Client: What is the target, and where does the binder sit?

Consultant: It is a putative pre-16S rRNA nuclease from Gammaproteobacteria. The binder, an antibody Fv, covers a short loop and its flanking strands, and reaches the N-terminal segment and nearby helices. All structures and binding effects here are computed predictions, not laboratory measurements.

Client: The target sequence is: MSGTYLGFDYGDQRTGVAVGDDITGQARALTTIATGDWAALDRLLQQWRPAALIVGLPLDEDGNEQRITHAARAFAQDLRARQSAPVHEADERYSSRAADDVLRNARASGQMTRRVRKGDRDSHAAQVILAQWLGGA

The starting design is: VH: EVQLVQSGAEVKKPGSSVKVSCKASGGTFRNLVISWVRQAPGQGLEWMGVITIILDNTNYAQKFQGRVTITADESTSTAYMELSSLRSEDTAVYYCARHDFGLTWYQYWGQGTLVTVSS VL: NFMLTQPHSVSESPGKTVTISCTRSSGSIGSNKVQWYQQRPGSAPTTVIYEDNKRSSGVPDRFSGSIDSSSNSASLTISGLKTEDEADYYCQSREGRKGVEVFGGGTKLTVL

Structure prediction before any mutation:
């Protein structure tokens, strides 16, 4: 069965969220929530009823774990405890650079006409994470 | 019962564009997935692209990337496929096909739209 | 990017059984579900088999689908052939979650 997927770019203060599907293999930036705002997260889970959740692991350029990597893994475990859909952890190296490229292309093409906000990078990083995971399957 | 009705045949010149419509009836349009598949004379089926209406996500076959645009209009329950920079090789019958979001196989096909590109 | 290879044509007599193969060039045939479509001359395709082996509504039970992992192929089998079965048949599958759909080249079935 095909389904909807949520991708997450975990950060200390903000968590970027993207939504995608396995019919098109595409993802789009959805929103950014305050990290730790489980009420907001539960609303997203109820709204989208994802078939799986994808959490980016923020490794450094050499693939080494960082403090935030451990926090992202803890977030993935919290997701597993709150709902029954599988949670996958994905290497997100260079996802922020790719997110800047997506934002730049969206503005150049007219898909986004407004100024880039602080949260736009986070939700577009989540978009890159989710799109790469869908494309690798 | 007719589930998908496509626009009529068209004759086009090379270099122009064509926009084929596909009106859906029955069910909830927002929950549909619509794909476009073409068939050149005497040839097989060739997938062009897909739209998931609920997410407004599209994906296109690499061959058509940059020339094809698939859209949907919820107010009229109609999907569209526009193919630009037409060549004689684009002469084909163009089909839309649909299924509900959550499935992965086509439940219904439109009747087809012949597009002829002649010099 | 994978291909689905079908024989160009097959023929068999009424009442007999025919099998149409659909071989996947790369990746596992079992990684995604396979569909089969029938197209009679001058008509749009219709679905006969979905999700490897399930018949669409109104399709006779003499149509069946199967998967053979060892040959990396899917098969459509039609027993008790009737002249009305004469058509082109296409297999179809997807590549993972990439949103890419692939049709086989099609097989012309002639019922002699």
């Amino acid at each position: 069965m095909s389904g909807t997927y949520l991708g997450f770019d975990y950060g200390d203060q903000r968590t970027g969220v993207a939504v995608g599907d396995d019919i098109t293999g595409q993802a789009r930036a959805l929103t950014t929530i305050a990290t730790g705002d489980w009420a907001a997260l539960d609303r997203l889970l109820q709204q989208w009823r994802p078939a799986a959740l994808i959490v980016g692991l923020p490794l450094d350029e050499d693939g080494n774990e960082q403090r935030i990597t451990h926090a992202a893994r803890a977030f993935a475990q919290d997701l597993r405890a709150r709902q029954s859909a599988p949670v996958h952890e994905a290497d997100e190296r260079y996802s922020s650079r790719a997110a800047d490229d997506v934002l730049r292309n969206a503005r150049a093409s007219g898909q986004m006409t407004r100024r880039v906000r602080k949260g736009d990078r986070d939700s577009h990083a989540a978009q890159v994470i989710l799109a790469q995971w869908l494309g690798g399957a | 019962e007719v589930q998908l009705v496509q626009s009529g045949a068209e004759v086009k010149k090379p270099g122009s564009s064509v926009k084929v419509s596909c009106k859906a009836s029955g069910g909830t349009f927002r929950n549909l997935v619509i794909s476009w598949v073409r068939q050149a004379p005497g040839q097989g089926l060739e997938w062009m692209g897909v739209i998931t209406i609920i997410l407004d996500n599209t994906n296109y076959a690499q061959k058509f990337q940059g020339r094809v645009t698939i859209t949907a209009d919820e107010s009229t329950s109609t999907a569209y496929m526009e193919l630009s920079s037409l060549r004689s090789e684009d002469t084909a019958v163009y089909y839309c096909a649909r299924h509900d979001f959550g499935l992965t196989w086509y439940q219904y096909w439109g009747q087809g739209t012949l597009v002829t590109v002649s010099s | 990017n994978f291909m689905l290879t079908q024989p160009h044509s097959v023929s068999e007599s009424p009442g007999k059984t025919v099998t149409i193969s659909c071989t996947r060039s790369s990746g596992s045939i079992g990684s995604n579900k396979v569909q089969w479509y029938q197209q009679r001359p001058g008509s749009a395709p219709t679905t006969v088999i979905y999700e490897d082996n399930k018949r669409s509504s109104g399709v006779p039970d003499r149509f069946s689908g199967s998967i053979d992992s060892s040959s990396n192929s899917a098969s459509l089998t039609i027993s008790g052939l009737k002249t009305e079965d004469e058509a082109d048949y296409y297999c179809q599958s997807r590549e993972g979650r990439k949103g890419v759909e692939v049709f086989g080249g099609g097989t012309k079935l002639t019922v002699l």

Consultant: H: and L: mark the binder's heavy and light chains, and target residues have no prefix. Numbering is sequential along each chain. Each mutant is built on and compared with the reference, the best design so far.

Client: Evaluate H:T52Y: better binder, worse binder, or equivalent?

Consultant: A far worse binder, by prediction. H:Thr52 in CDR-H2 hydrogen-bonds to Asp21 and nestles against Asp21, Ile23 and Thr24. The mutant cannot be placed reliably on the target, probably because tyrosine is too large for that space.

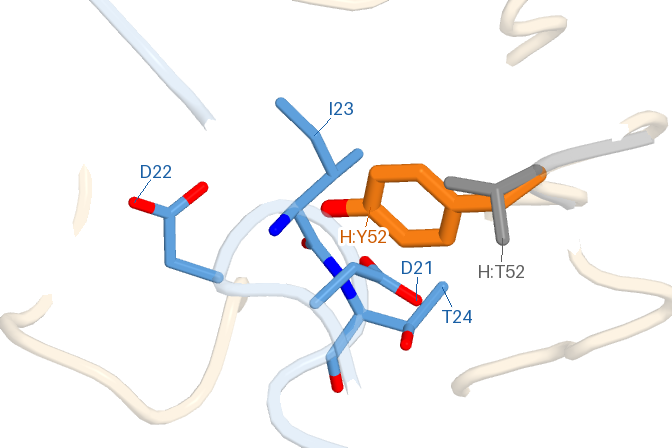
H:T52Y is overlaid on the reference pose near Asp21 to Thr24, with the old side chain gray, the new one orange and target residues blue. Here and below, any dashes link polar atoms that lie close in one sampled model; the text counts only contacts that most of the models share.

Client: Could L:G99Y give the binder a tighter hold on the target?

Consultant: No, a much looser hold is predicted. L:Gly99 in CDR-L3 grazes Asp22 to Gly25, and with tyrosine no dependable binding mode emerges. Having no side chain may be what lets glycine lie so close.

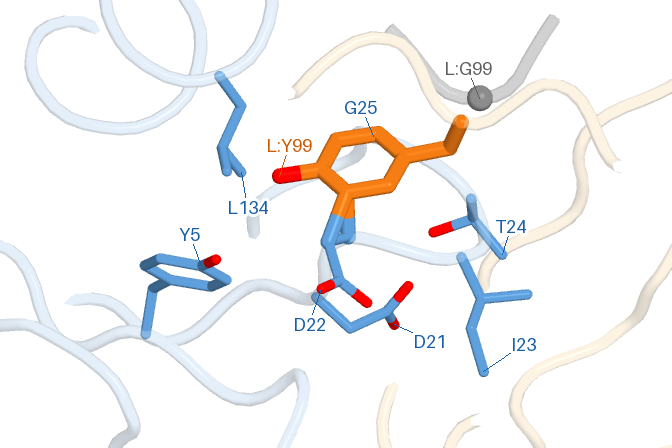
L:G99Y is shown with Tyr5, Asp21 to Gly25, and Leu134.

Client: Should I prioritize L:R94S when choosing which binders to make?

Consultant: No, deprioritize it; predicted binding falls. L:Arg94 in CDR-L3 rests against Ile23 and hydrogen-bonds to its backbone. Serine seems too short to reach, and a new contact between H:Phe101 and Ile23 does not compensate.

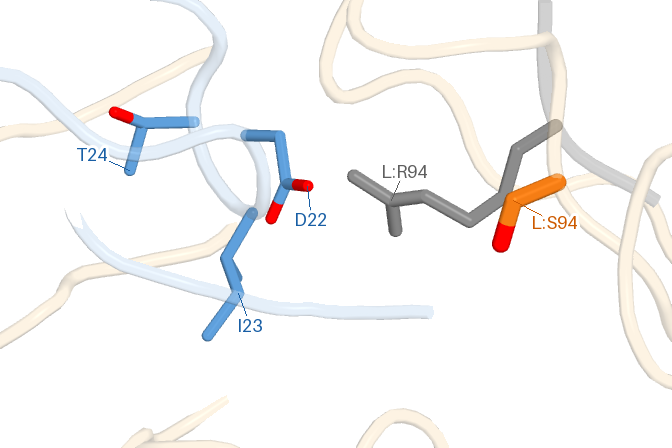
L:R94S is shown with Asp22, Ile23 and Thr24.

Client: Rate H:F101Y/L:E101Q as positive, negative, or null for affinity.

Consultant: Positive, the prediction says, so this becomes the reference. H:Phe101 in CDR-H3 touches Gly3 and Asp21; tyrosine stays against Asp21 and hydrogen-bonds to Thr4. Neither L:Glu101 nor L:Gln101 makes lasting contact, and L:Arg94 lets go of Ile23. The added hydroxyl is a plausible cause, but the paired substitutions prevent assigning credit.

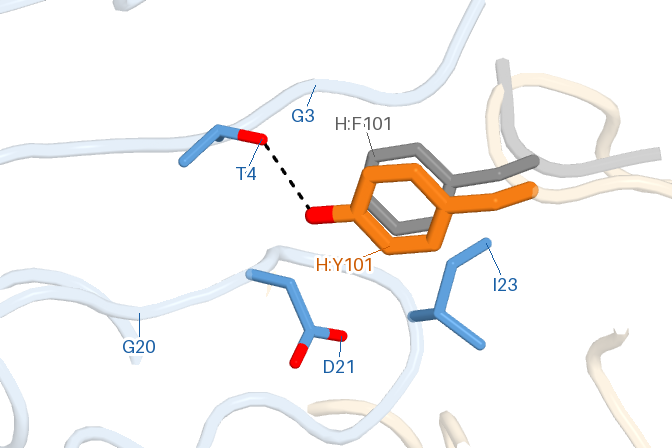
H:F101Y is shown with Gly3, Thr4, Asp21 and Ile23.

Client: Is binding to the target enhanced by the H:N59R/H:Y101P mutant?

Consultant: No, it is predicted to be greatly diminished. In CDR-H2, arginine keeps the contacts of H:Asn59 with Thr24 but drops the hydrogen bond to Gln26. Proline gives up Thr4 and Asp21 for Met1. Elsewhere, H:Val50 leaves Thr24, H:Asn57 loses its bond to the Gln26 backbone, and L:Arg97 bonds to the Trp133 backbone instead of Tyr5. Either substitution could drive this rearrangement.

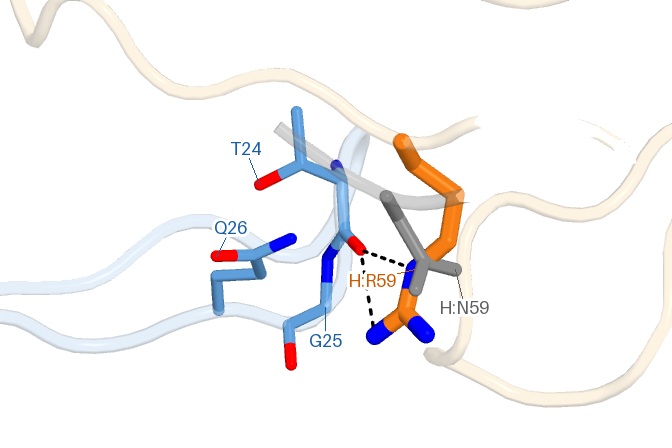
H:N59R is shown with Thr24, Gly25 and Gln26.

Client: Is H:L103G a better binder, a worse one, or equivalent?

Consultant: A better binder in the model, and the new reference. H:Leu103 in CDR-H3 only brushes Ser2 and Ile23. Glycine makes no stable contact itself, but H:Trp105 now settles against Ile23. Removing the leucine may give the loop room or flexibility to bring that ring in.

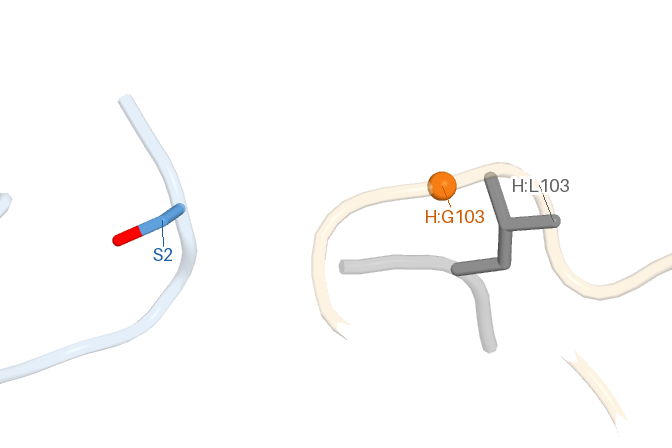
H:L103G is shown with Ser2.

Client: Could H:V50T/L:G99Y tighten the hold?

Consultant: No, the modelled hold is far looser, with no trustworthy placement. H:Val50 in CDR-H2 lies against Thr24, and threonine makes that contact more polar. However, L:G99Y is already damaging alone, so the threonine's share is unknown.

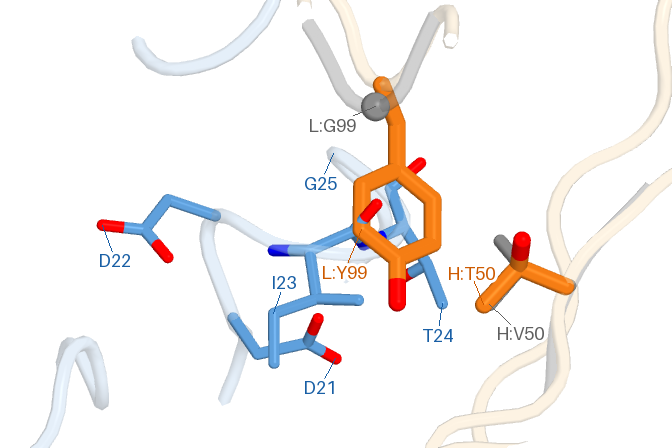
H:V50T/L:G99Y is overlaid on the reference pose near Asp21 to Gly25.

Client: Should I prioritize H:T52R/L:G99T?

Consultant: No, expected binding falls steeply, and no convincing complex forms. H:Thr52 and L:Gly99 are small residues beside Ile23 and Thr24. Enlarging either could crowd that loop, even though arginine might seem a good partner for Asp21.

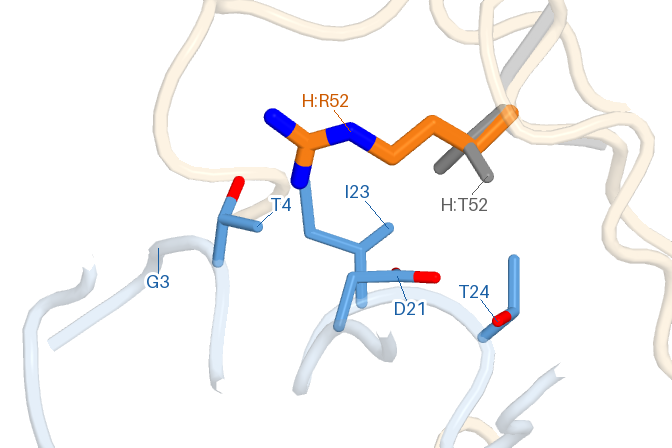
H:T52R is shown with Thr4, Asp21, Ile23 and Thr24.

Client: How would you rate H:H99R/H:Y101F for affinity?

Consultant: Strongly negative, going by the prediction. H:His99 in CDR-H3 only skims Ile23, as does arginine. Phenylalanine stays against Asp21 and Ile23 and adds Gly3, but loses the hydrogen bond to Thr4. That fits a useful hydroxyl, though the arginine's bulk or charge could also be responsible.

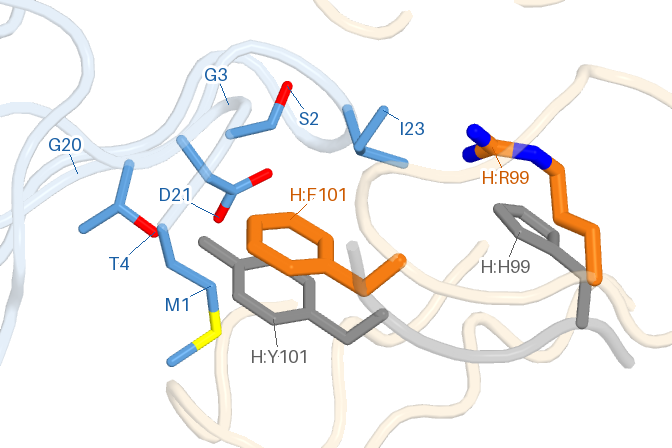
H:H99R/H:Y101F is shown with Gly3, Thr4, Asp21 and Ile23.

Client: Is binding enhanced by H:L55N?

Consultant: No, computed binding is sharply diminished. H:Leu55 in CDR-H2 covers Val19, Asp21 and Trp48. Asparagine retains the backbone hydrogen bond to Arg28 and bonds to Asp21, but forfeits that packing. H:Trp105 also leaves Ile23, while H:Tyr101 gains packing against Thr4. The patch at Val19 and Trp48 apparently needs a hydrophobic partner.

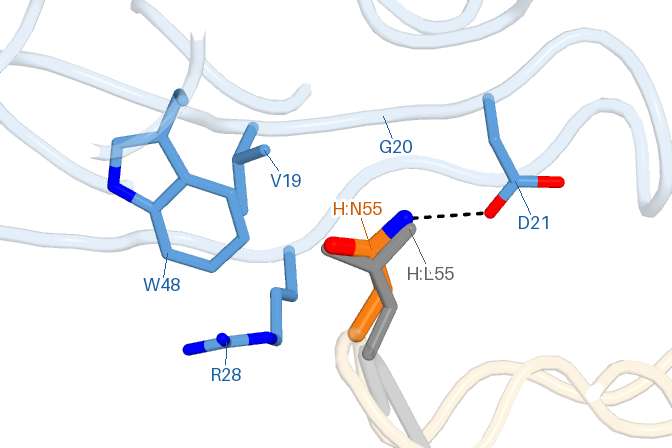
H:L55N is shown with Val19, Asp21, Arg28 and Trp48.

Client: Evaluate H:Y101K: better, worse, or equivalent?

Consultant: Far worse, as modelled. The tyrosine's hydrogen bond to Thr4 and its packing against Asp21 and Ile23 give way to a glancing contact with Ser2, and H:Trp105 slips off Ile23. A flexible, charged chain seems a poor replacement for the ring.

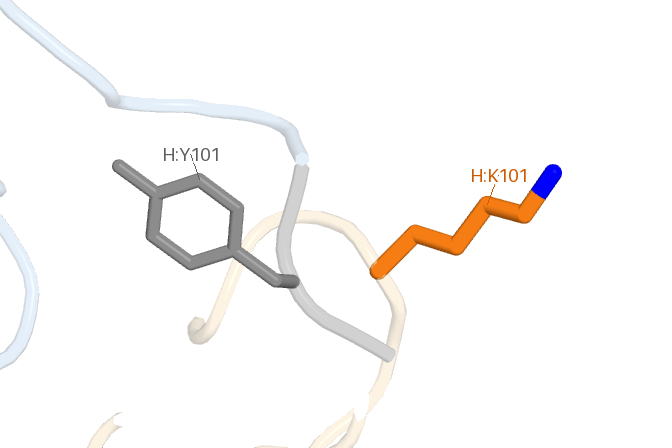
H:Y101K is shown with the reference binder overlaid on the mutant's pose and no target residue near enough to draw.

Client: Could H:N57T/H:N59D give a tighter hold?

Consultant: No, a much looser one is expected, with no reliable pose. Both CDR-H2 asparagines touch Thr24 and hydrogen-bond to Gln26, and H:Asn57 also bonds to Asp21. Threonine has less reach, and aspartate lacks the amide that can donate a bond to the Thr24 backbone. Either might explain the loss.

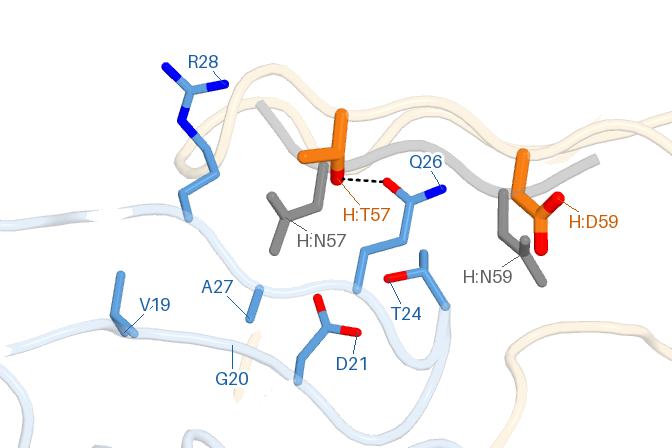
H:N57T/H:N59D is shown with Asp21, Thr24, Gln26 and Arg28.

Client: Should H:T52V/H:N57L be a priority to make?

Consultant: Yes, prioritize it; predicted binding rises, and it becomes the reference. Valine, shaped like threonine, keeps the fit against Asp21, Ile23 and Thr24. Leucine stays on Thr24 and Gln26 and extends to Ala27 and Arg28. The old hydrogen bonds to Asp21 and the Gln26 backbone disappear, so broader nonpolar packing may outweigh them, though neither substitution is assessed alone.

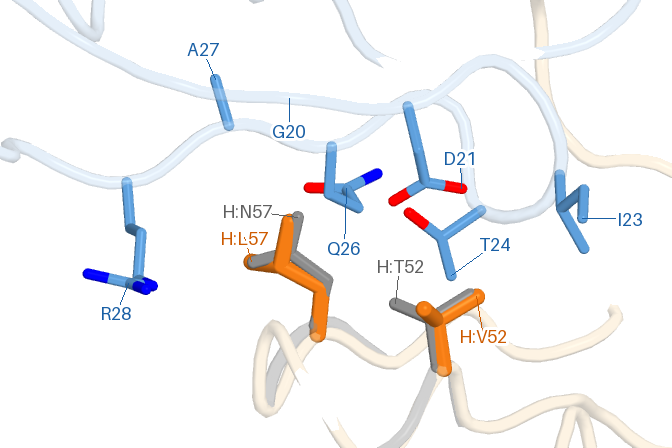
H:T52V/H:N57L is shown with Asp21, Ile23, Thr24 and Gln26 to Arg28.

Client: Rate H:W105Y as positive, negative, or null.

Consultant: Very negative for predicted affinity. H:Trp105 leans on Ile23, whereas tyrosine finds no lasting contact, and H:Val52 loses touch with Asp21. The larger indole probably spans a gap that tyrosine cannot.

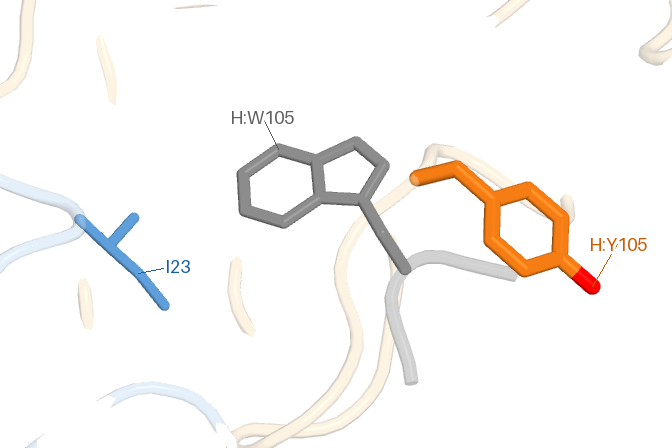
H:W105Y is shown with Ile23.

Client: Does H:V50E enhance binding?

Consultant: No, modelled binding is heavily diminished. H:Val50 sits against Thr24, and with glutamate the binder's position becomes uncertain. Burying a longer, charged side chain there is likely to be costly.

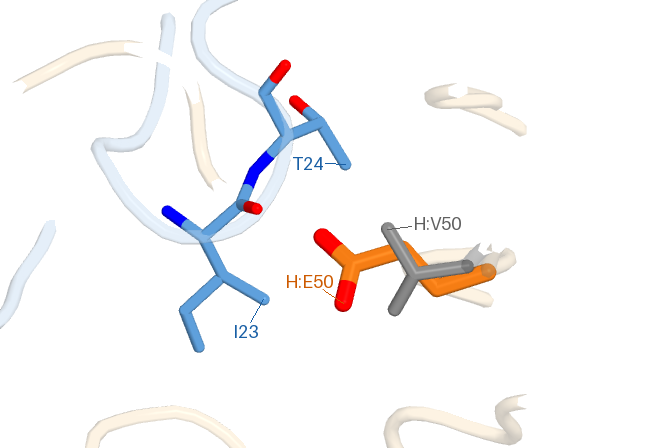
H:V50E is overlaid on the reference pose near Ile23 and Thr24.

Client: Is H:V33I/H:T58Q better, worse, or equivalent?

Consultant: A far worse binder, by prediction. H:Val33 in CDR-H1 contacts Ile23, and so does isoleucine. H:Thr58 and its replacement both merely graze Thr24 and Gln26. H:Tyr101 loses Ile23, perhaps nudged by the isoleucine, but the contacts do not explain so large a drop.

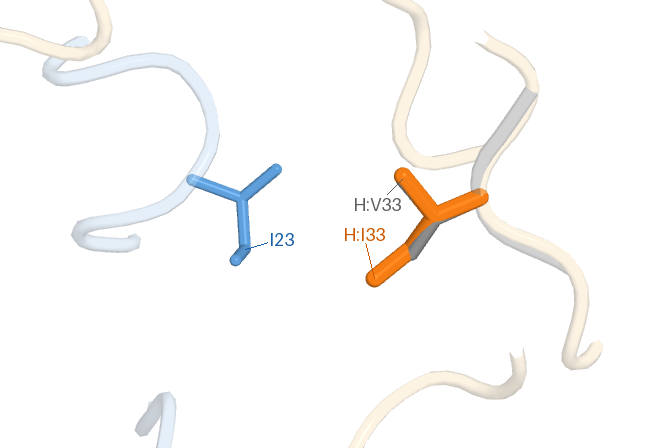
H:V33I is shown with Ile23.

Client: Could H:V52Y/H:N59L tighten the hold?

Consultant: No, the computed hold is far looser, without a credible pose. Tyrosine again puts bulk against Asp21, Ile23 and Thr24, while leucine cannot reproduce the hydrogen bonds of H:Asn59 to Gln26 and the Thr24 backbone. The tyrosine alone may be enough to explain it.

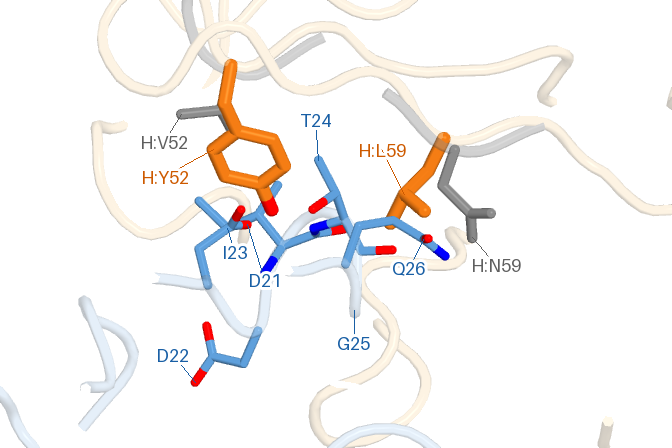
H:V52Y/H:N59L is overlaid on the reference pose near Asp21 to Gln26.

Client: Which design is best overall?

Consultant: The one carrying H:T52V/H:N57L/H:F101Y/H:L103G/L:E101Q. It is predicted to bind far better than the starting design, with a confidently modelled interface. Its sequence is: VH: EVQLVQSGAEVKKPGSSVKVSCKASGGTFRNLVISWVRQAPGQGLEWMGVIVIILDLTNYAQKFQGRVTITADESTSTAYMELSSLRSEDTAVYYCARHDYGGTWYQYWGQGTLVTVSS VL: NFMLTQPHSVSESPGKTVTISCTRSSGSIGSNKVQWYQQRPGSAPTTVIYEDNKRSSGVPDRFSGSIDSSSNSASLTISGLKTEDEADYYCQSREGRKGVQVFGGGTKLTVL

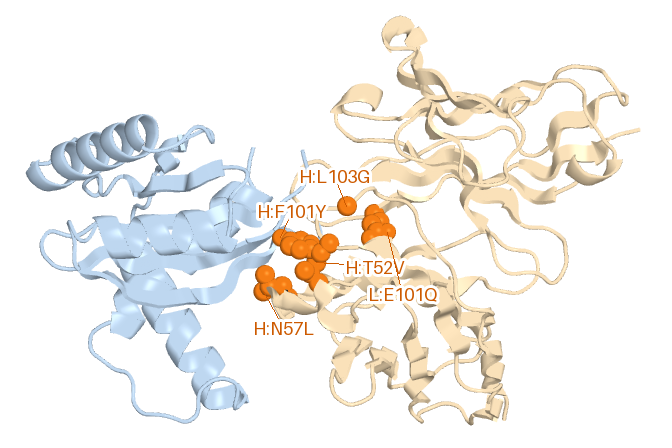
The whole final complex is shown with the target pale blue, the binder pale orange and the side chains that differ from the start as orange spheres.

Client: What does this target want from a binder?

Consultant: The predictions favor a close, largely nonpolar fit around Ile23 and Thr24, supplied by compact H:Val33, H:Val50 and H:Val52 and the large ring of H:Trp105, apparently helped by H:Gly103. Along the flanking strands they favor hydrophobic H:Leu55 and, together with H:Val52, H:Leu57.

The favored design keeps hydrogen bonds from aromatic H:Tyr101 to Thr4, from the H:Asn59 amide to Thr24 and Gln26, and from long L:Arg94 to the Asp22 backbone. L:Arg97 and L:Lys98 contact the C-terminal helix, though no mutant probes them.

The predictions argue against bulk at H:Val52 or L:Gly99, a negative charge at H:Val50, a polar replacement for H:Leu55, shrinking H:Trp105 or L:Arg94, and giving up the ring of H:Tyr101.